# A nanobody against a bacterial metallopeptidase domain

The target is a bacterial peptidase metallopeptidase domain-containing protein: MSRKLLGLFISFAIAGLMQSSAFALDLRWQSNPILVCLPPNPNSTLMKQAFQEWQKVTKDKVTFNFLTADSCPNAKITVSYAPNKTKSLTSYSYRGNYFTKANIEMGLLTKEGNPAPKDVLLLLMEHEIGHAIGITGHTNTPKSVMQPTVKAGYTITNDSINEVYRLYK

The starting nanobody, numbered sequentially along the chain like the target, is: QVQLVESGGGLVQAGGSLRLSCAASGSSSSYDLIGWYRQAPGKQRELVAAIISYGIIAYADSVKGRFTLSRDNAKNTVYLQMNSLKPEDTAVYYCNVRSSYEYWGQGTQVTVSS

Structure prediction before any mutation:
């Protein structure tokens, strides 16, 4: 004599929680090279160097083409500079698992309100580019440019490089 | 514990605007994500706009340029400014906070008439 199990109602609740965690999206650019619009600004030389560092350390897994202009309607990544801000902002749009457009607004001040030194600013630019190519979180890896706070002497570490390889298989 | 109170939904004609607000209570905790999802009848809930980690704002492509997400840290409130609304934007909009746990608001209906 078999009794019907009550377990059917319990499994329904567990499935709902798993579906909620399954909505985290891995985003990547579909195009390669990724078209980048840099404004005609002295900081754009350093910003280009920051993009090229990601290309170098990933061994061309991500690659970039650059335009220098005030506006590039067809660019995938745009950059702007905020000389009076201490914080940077990466904003993007996506469709499915692909980015469609991103903007990096670079703050140029340290948290103390002084112009950021060039070596620190380069690392801050690398940090924001990491977000714009799909690294959505931060790491605790020592001296990683993808830590929440970046200091002189930091670098793009292997965990960040491996995340790019995971996203851009 | 975090409780989320949404407001600002309603009925609006196509081309109109609405501003949604989400006030978070008990929110001394940092967030991995705070933002808005929407669910239209018969469709899966989709991310509309979110602040993800400090310094990242994400938008669904269908709303980029029309919707603007902002945050008032002093009030622990996020706002979704929705401009140039289309009938396709008709949905229940849910505020979402993700940290150690995930929290959802009750939802607010947005209806865009043609």
């Amino acid at each position: 004599m078999s009794r019907k199990l009550l377990g059917l109602f319990i499994s329904f609740a567990i499935a709902g929680l798993m579906q909620s965690s399954a909505f985290a999206l891995d985003l990547r650019w579909q195009s390669n090279p990724i078209l980048v619009c840099l404004p005609p600004n002295p900081n754009s030389t350093l910003m280009k160097q920051a993009f090229q560092e990601w290309q170098k350390v990933t061994k061309d897994k991500v690659t970039f083409n650059f335009l220098t202009a005030d506006s590039c309607p067809n660019a995938k990544i745009t950059v702007s500079y905020a000389p009076n801000k201490t914080k940077s902002l990466t904003s993007y749009s996506y469709r499915g698992n692909y980015f469609t457009k991103a903007n990096i607004e670079m703050g140029l001040l340290t948290k103390e309100g002084n112009p950021a030194p060039k070596d620190v600013l380069l690392l801050l630019m690398e940090h924001e580019i990491g977000h714009a190519i799909g690294i959505t979180g931060h790491t605790n890896t020592p001296k990683s440019v993808m830590q929440p706070t970046v200091k002189a002497g930091y670098t793009i570490t292997n965990d960040s490089i491996n995340e790019v390889y995971r996203l851009y298989k | 514990q975090v409780q989320l109170v949404e407001s600002g939904g309603g009925l609006v004609q196509a081309g109109g605007s609405l501003r949604l607000s989400c006030a978070a209570s008990g929110s001394s905790s940092s967030y991995d994500l705070i933002g808005w999802y929407r669910q239209a009848p018969g469709k899966q809930r989709e991310l509309v706009a979110a602040i993800i980690s400090y310094g990242i704002i994400a938008y669904a492509d269908s709303v980029k340029g029309r919707f603007t997400l902002s945050r008032d840290n002093a009030k622990n409130t996020v706002y979704l400014q929705m401009n140039s609304l289309k009938p396709e934007d008709t949905a229940v909009y849910y505020c979402n906070v993700r940290s150690s746990y995930e929290y959802w608001g009750q939802g607010t209906q947005v209806t865009v008439s043609s």

All structures and binding outcomes here come from computed predictions, not from measurements.

## CDR2 and the target strand from L89 to Y94

The first mutant combines I56T and I57L in the binder's CDR2. In the starting design, our initial reference, I56 rests against the target's Y92, H131 and T136, while I57 touches L89 and forms backbone hydrogen bonds with T90 and Y92. Predicted binding is essentially unchanged, so the reference stays. In a shifted pose, T56 lies against T90 and Y92, and L57 keeps the old contacts and adds S91. The binder's I52 reaches target T136, but its G55 loses a backbone bond to T90, so gains and losses may cancel.

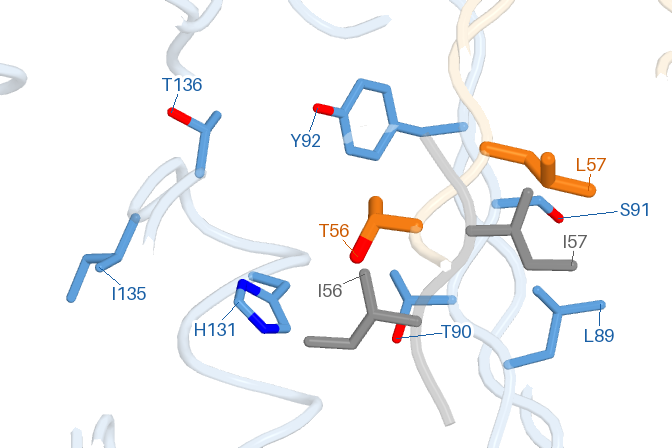
I56T and I57L near target L89 to Y92, H131 and T136, with old side chains in gray, new ones in orange and target residues in blue. In every panel, a dashed line is a polar contact in that particular model; only those that persist from model to model count as bonds in the text.

Next come A58F and Y59W. The binder's A58 touches target Y92, and Y59 pairs through its backbone with Y92 and Y94. Predicted affinity decreases sharply. The model finds no convincing placement for this mutant, so there are no new contacts to read. Enlarging adjacent residues may crowd the paired strands, though either replacement could be responsible.

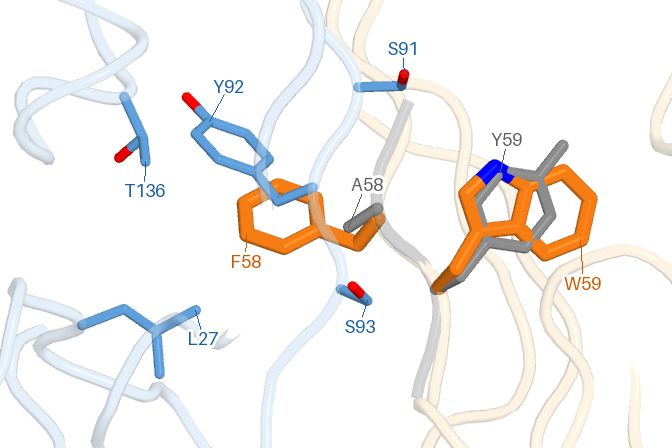
A58F and Y59W beside target L27, S91, Y92 and S93.

A58L with Y59I puts aliphatic side chains at the same positions, again replacing the alanine on Y92 and the tyrosine paired with Y92 and Y94. This leaves predicted binding about level, and neither is kept. The binder settles differently, with L58 reaching target L27, Y92 and Y94, and I59 retaining the backbone bonds while touching S93. The strand pairing can evidently survive without tyrosine at 59.

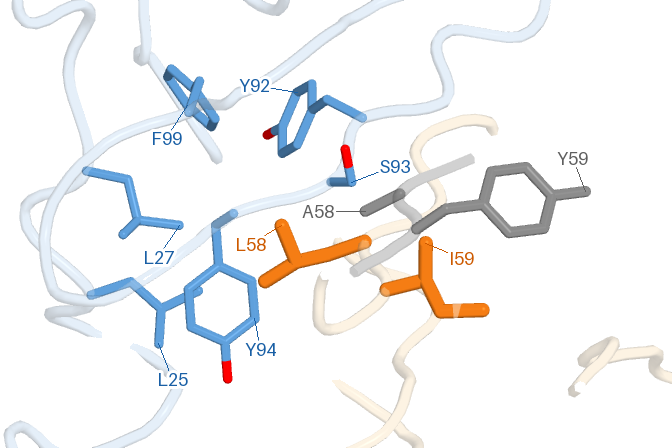
A58L and Y59I with target L25, L27, Y92 to Y94 and F99.

I56V alone trims one carbon from the side chain that meets target Y92, H131 and T136. The mutant is a much poorer predicted binder, and its docking is uncertain. Lost hydrophobic contact is a tempting explanation, but the similarly sized threonine is tolerated alongside I57L, so size alone does not account for it.

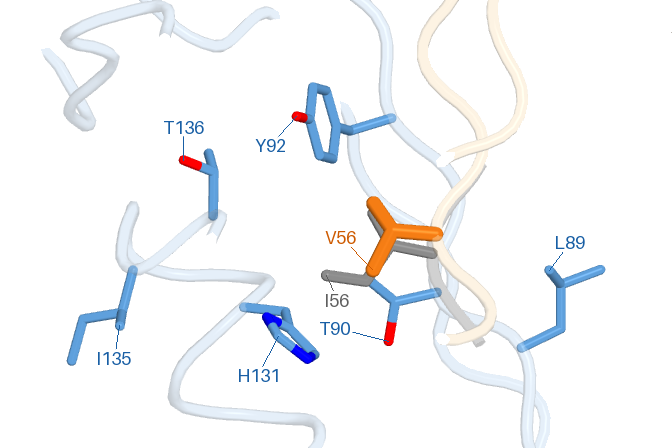
I56V near target T90, Y92, H131 and T136.

I57Y and Y59L change the binder residues whose backbones pair with target T90, Y92 and Y94; I57 also touches L89. Together they are predicted to weaken binding. No reliable complex emerges. A tyrosine may be too bulky beside L89, or leucine, which favors strands less than tyrosine or isoleucine, may suit position 59 poorly.

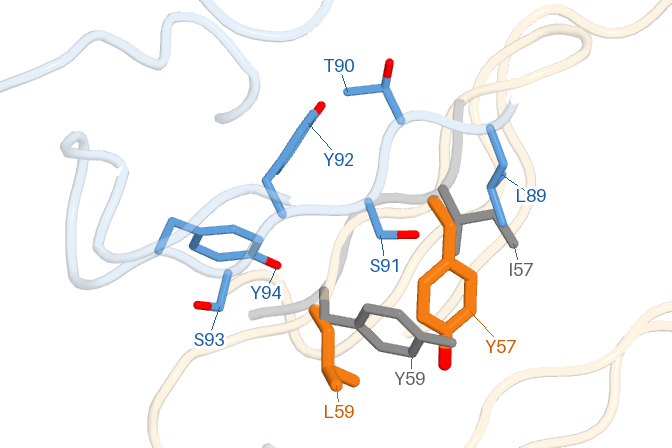
I57Y and Y59L along target L89 to Y94.

Y54Q and I56D make the CDR2 loop more polar. Y54 only grazes target H138, whereas I56 sits against Y92, H131 and T136. Predicted binding is far weaker, and the binder has no well-defined position. Placing a carboxylate where an aliphatic group was sheltered could carry a large desolvation cost, although the glutamine may contribute too.

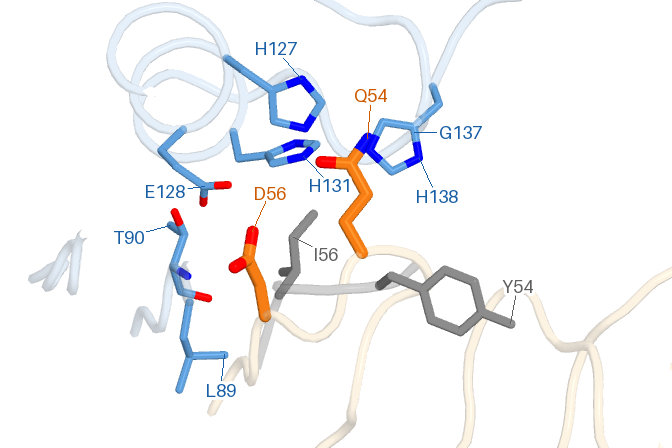
Y54Q and I56D, laid onto the reference pose, near target T90, H127, E128, H131 and H138.

G55Y and Y59D alter opposite ends of the pairing, where G55 bonds to the backbone of target T90 and Y59 to those of Y92 and Y94. The result is a large decrease in predicted affinity. With no trustworthy pose, the cause is conjecture: a ring may not fit in place of the glycine, and aspartate is a poor strand former.

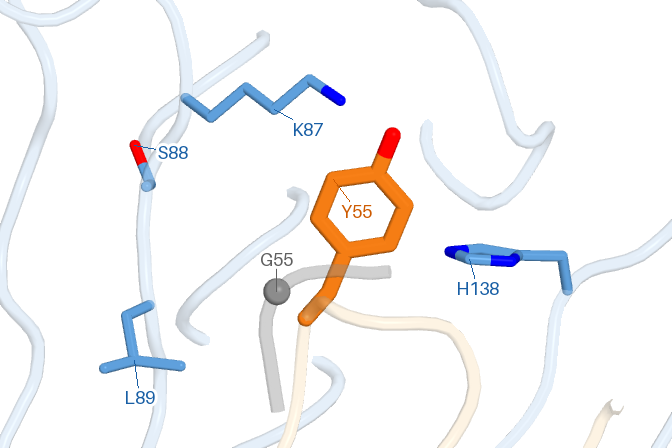
G55Y beside target K87, S88, L89 and H138.

## CDR1 and the side chains of the paired strand

Another mutant joins L33R in CDR1 with I57L. L33 has no persistent contact with the target, while I57 touches L89 and pairs with T90 and Y92. Predicted binding is stronger, and this becomes the reference, with both replacements carried forward. The pose adjusts, and L57 keeps the backbone bonds while its side chain meets S91 instead of L89. R33 makes no lasting contact in this model. Leucine may seat the strand better, or arginine may act indirectly; the pair does not tell us which.

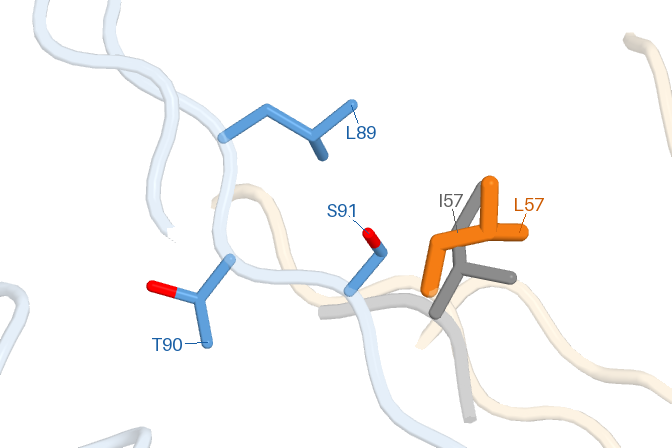
I57L against target L89, T90 and S91.

A58L now returns by itself, replacing the methyl group that touches target Y92. It is predicted to strengthen binding and joins the reference. As the binder shifts, L58 spreads across target L25, L27, Y92, S93 and Y94, and the binder's I52 comes against T136. Leucine probably fills a largely hydrophobic patch that alanine leaves open. Its earlier neutral result could reflect the accompanying Y59I or the absence of R33 and L57.

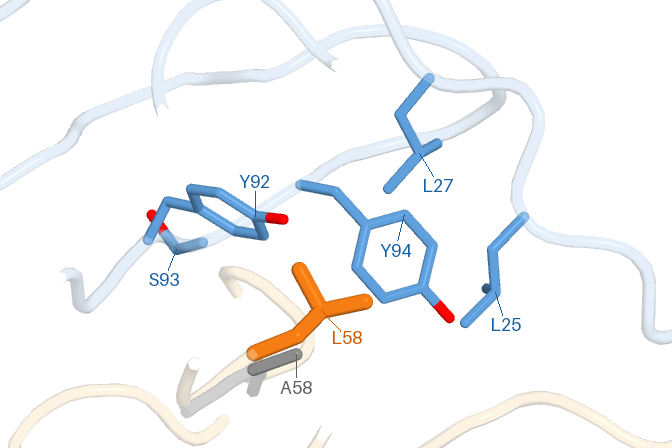
A58L among target L25, L27, Y92, S93 and Y94.

## The surface around target Y92 and T136

I52L moves the branch point of the CDR2 side chain resting on target T136. Predicted affinity decreases, and the isoleucine stays. L52 merely brushes L25 and T136. Elsewhere the binder's Y54 picks up target P148, while framework L47 loses target L25. Since the two isomers have the same volume, shape is the likely issue.

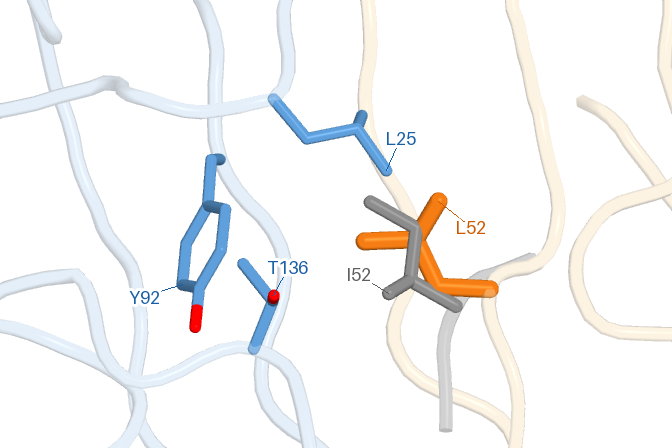
I52L with target L25, Y92 and T136.

I52M offers a longer, unbranched side chain in place of the same isoleucine on T136. This mutant is a poorer predicted binder than the reference. M52 holds no consistent contact with the target. Taken with leucine, this suggests that isoleucine's branch close to the backbone keeps its carbons positioned for packing.

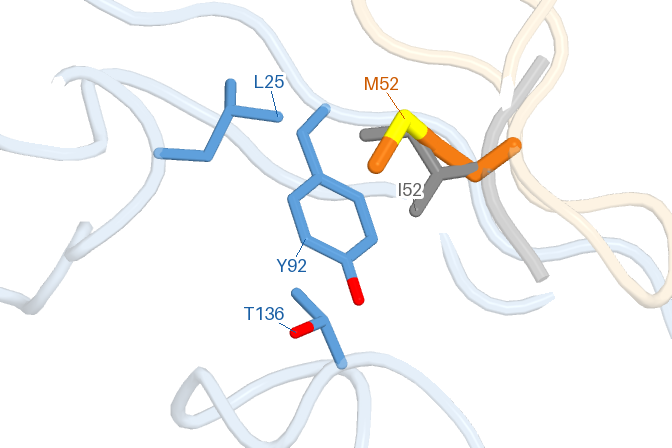
I52M near target L25, Y92 and T136.

I56V is then combined with Y101R in CDR3. In the current reference, I56 touches target T90, Y92 and H131, and Y101 has no stable partner on the target. Predicted affinity increases, so both enter the reference. V56 keeps the isoleucine's partners, the binder's I52 gains target Y92, and R101 also lacks a steady contact. The contacts do not explain the contrast with I56V in the starting design. The replacements acquired since then may let valine fit, or R101 may supply the benefit indirectly.

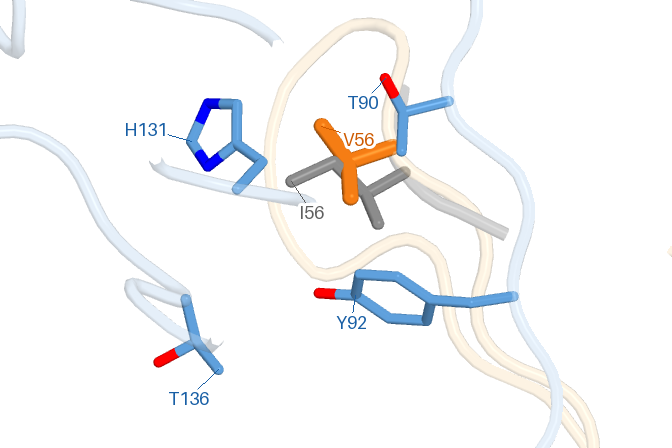
I56V with target T90, Y92, H131 and T136.

S53D and L58Y come next. The binder's S53 skims target H131, T136 and H138, and L58 lies on L27, Y92, S93 and Y94. Predicted binding is much weaker, with no dependable docking arrangement. Both mutants with an aromatic at 58 fare badly, which hints that the patch is too tight for a ring. Each carries another replacement, however, and here the new charge at 53 could be to blame.

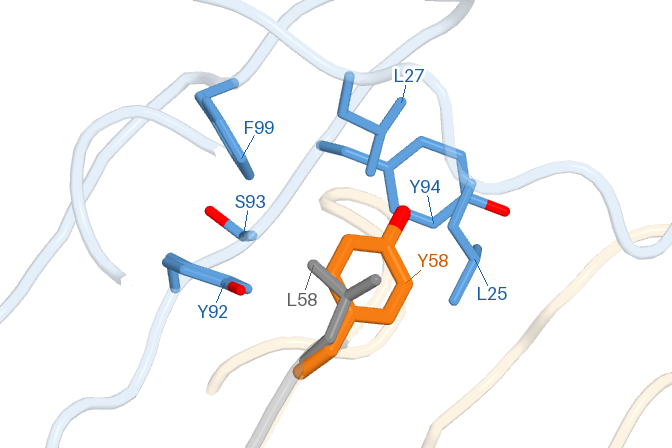
L58Y, laid onto the reference pose, among target L25, L27, Y92 to Y94 and F99.

## The CDR2 loop and the target's histidines

G55E adds an acidic side chain to a residue that meets the target through a backbone bond to T90. Predicted affinity hardly moves, and the glycine is retained. E55 hydrogen bonds to target H127, H131 and H138, and the binder's S53 bonds to the backbone of T136. However, the carboxylate sits near the like-charged target E128, and the bond to T90 is gone. The binder's I52 also loses target Y92, and its Y54 loses both packing and a hydrogen bond with K87. These costs plausibly offset the new bonds.

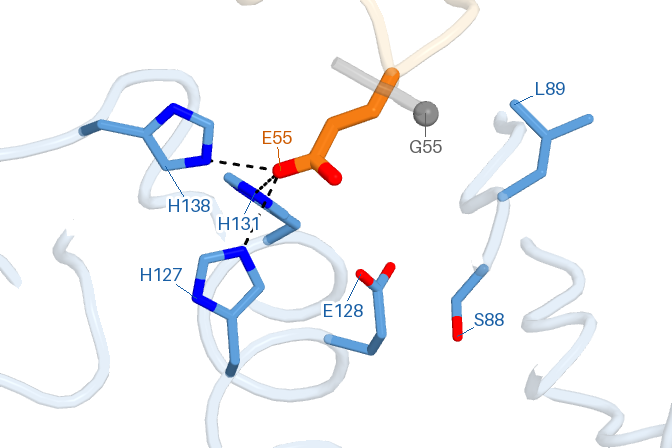
G55E near target H127, E128, H131 and H138.

The shorter acid, G55D, is paired with Y31F in CDR1. G55 again starts with its bond to T90, and Y31 has no regular target contact. Predicted binding is comparable to that of the reference, which stands. D55 preserves the T90 bond and reaches the same histidines, while F31 makes no steady contact. The closeness to E128 and the losses at target Y92 and K87 recur, so either acid seems to exchange one set of interactions for another.

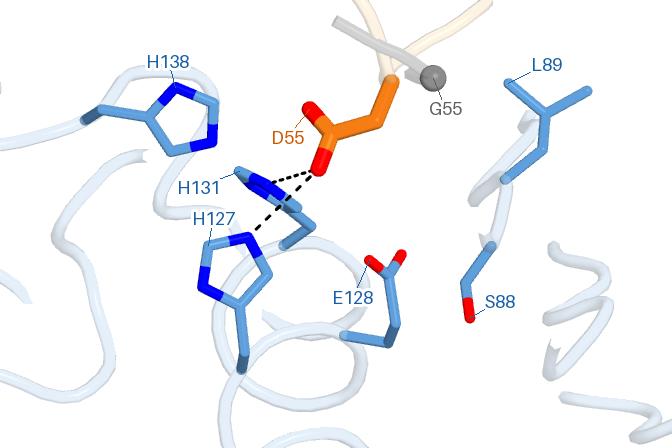
G55D beside target H127, E128, H131 and H138.

I52L is revisited in the present reference, where I52 lies against both Y92 and T136 of the target. It is predicted to weaken binding greatly and is not kept. L52 makes only glancing contact with Y92, and the binder is displaced. Its Y54 leaves target K87 for T136 and G137, and its G55 loses the backbone bond to T90. Isoleucine at 52 therefore appears to brace the surrounding loop as well as making contacts of its own.

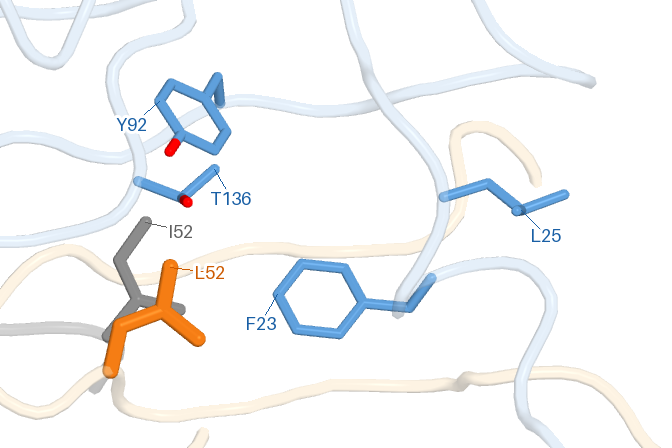
I52L among target F23, L25, Y92 and T136.

## The interface as a whole

The best design carries L33R, I56V, I57L, A58L and Y101R. It is a far better predicted binder than the starting nanobody, and its interface is modelled with confidence.

Its sequence is: QVQLVESGGGLVQAGGSLRLSCAASGSSSSYDRIGWYRQAPGKQRELVAAIISYGVLLYADSVKGRFTLSRDNAKNTVYLQMNSLKPEDTAVYYCNVRSSREYWGQGTQVTVSS

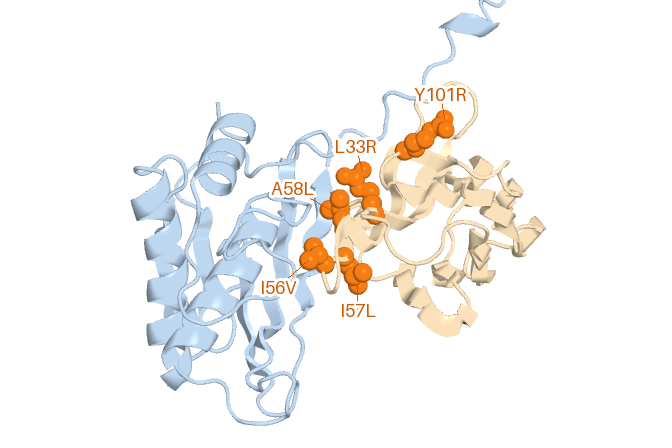
The final complex, with the target in pale blue, the binder in pale orange and side chains that differ from the start as orange spheres.

The predictions favor a binder that pairs with the target's strand from T90 to Y94. Binder G55, L57, Y59 and framework D61 supply the backbone bonds. The framework adds further support: L47 and A60 rest on target Y94, K64 touches S93, and D61 forms a salt bridge with R95 and hydrogen bonds with S93 and T100. These framework positions are never varied, so their preferences remain untested.

Around that pairing, the models favor aliphatic side chains of the right shape. The clearest cases are leucine at 58, covering target L27, Y92 and Y94, and isoleucine at 52, against Y92 and T136. Valine at 56 suits T90, Y92 and H131 in the final design, though not as a lone change to the start. Leucine at 57 lies on L89 and S91, and tyrosine at 54 engages K87. R33, which touches target L25 in the final model, and R101 each arrive with another replacement, so their individual worth is unknown.

The predictions argue against leucine or methionine at 52. More tentatively, because the evidence comes from double mutants, they disfavor aromatics at 55, 57 and 58, tryptophan or leucine at 59, and aspartate at 53, 56 or 59. An acid at 55 can reach the target's histidines, but it approaches E128 and brings no net gain in predicted affinity.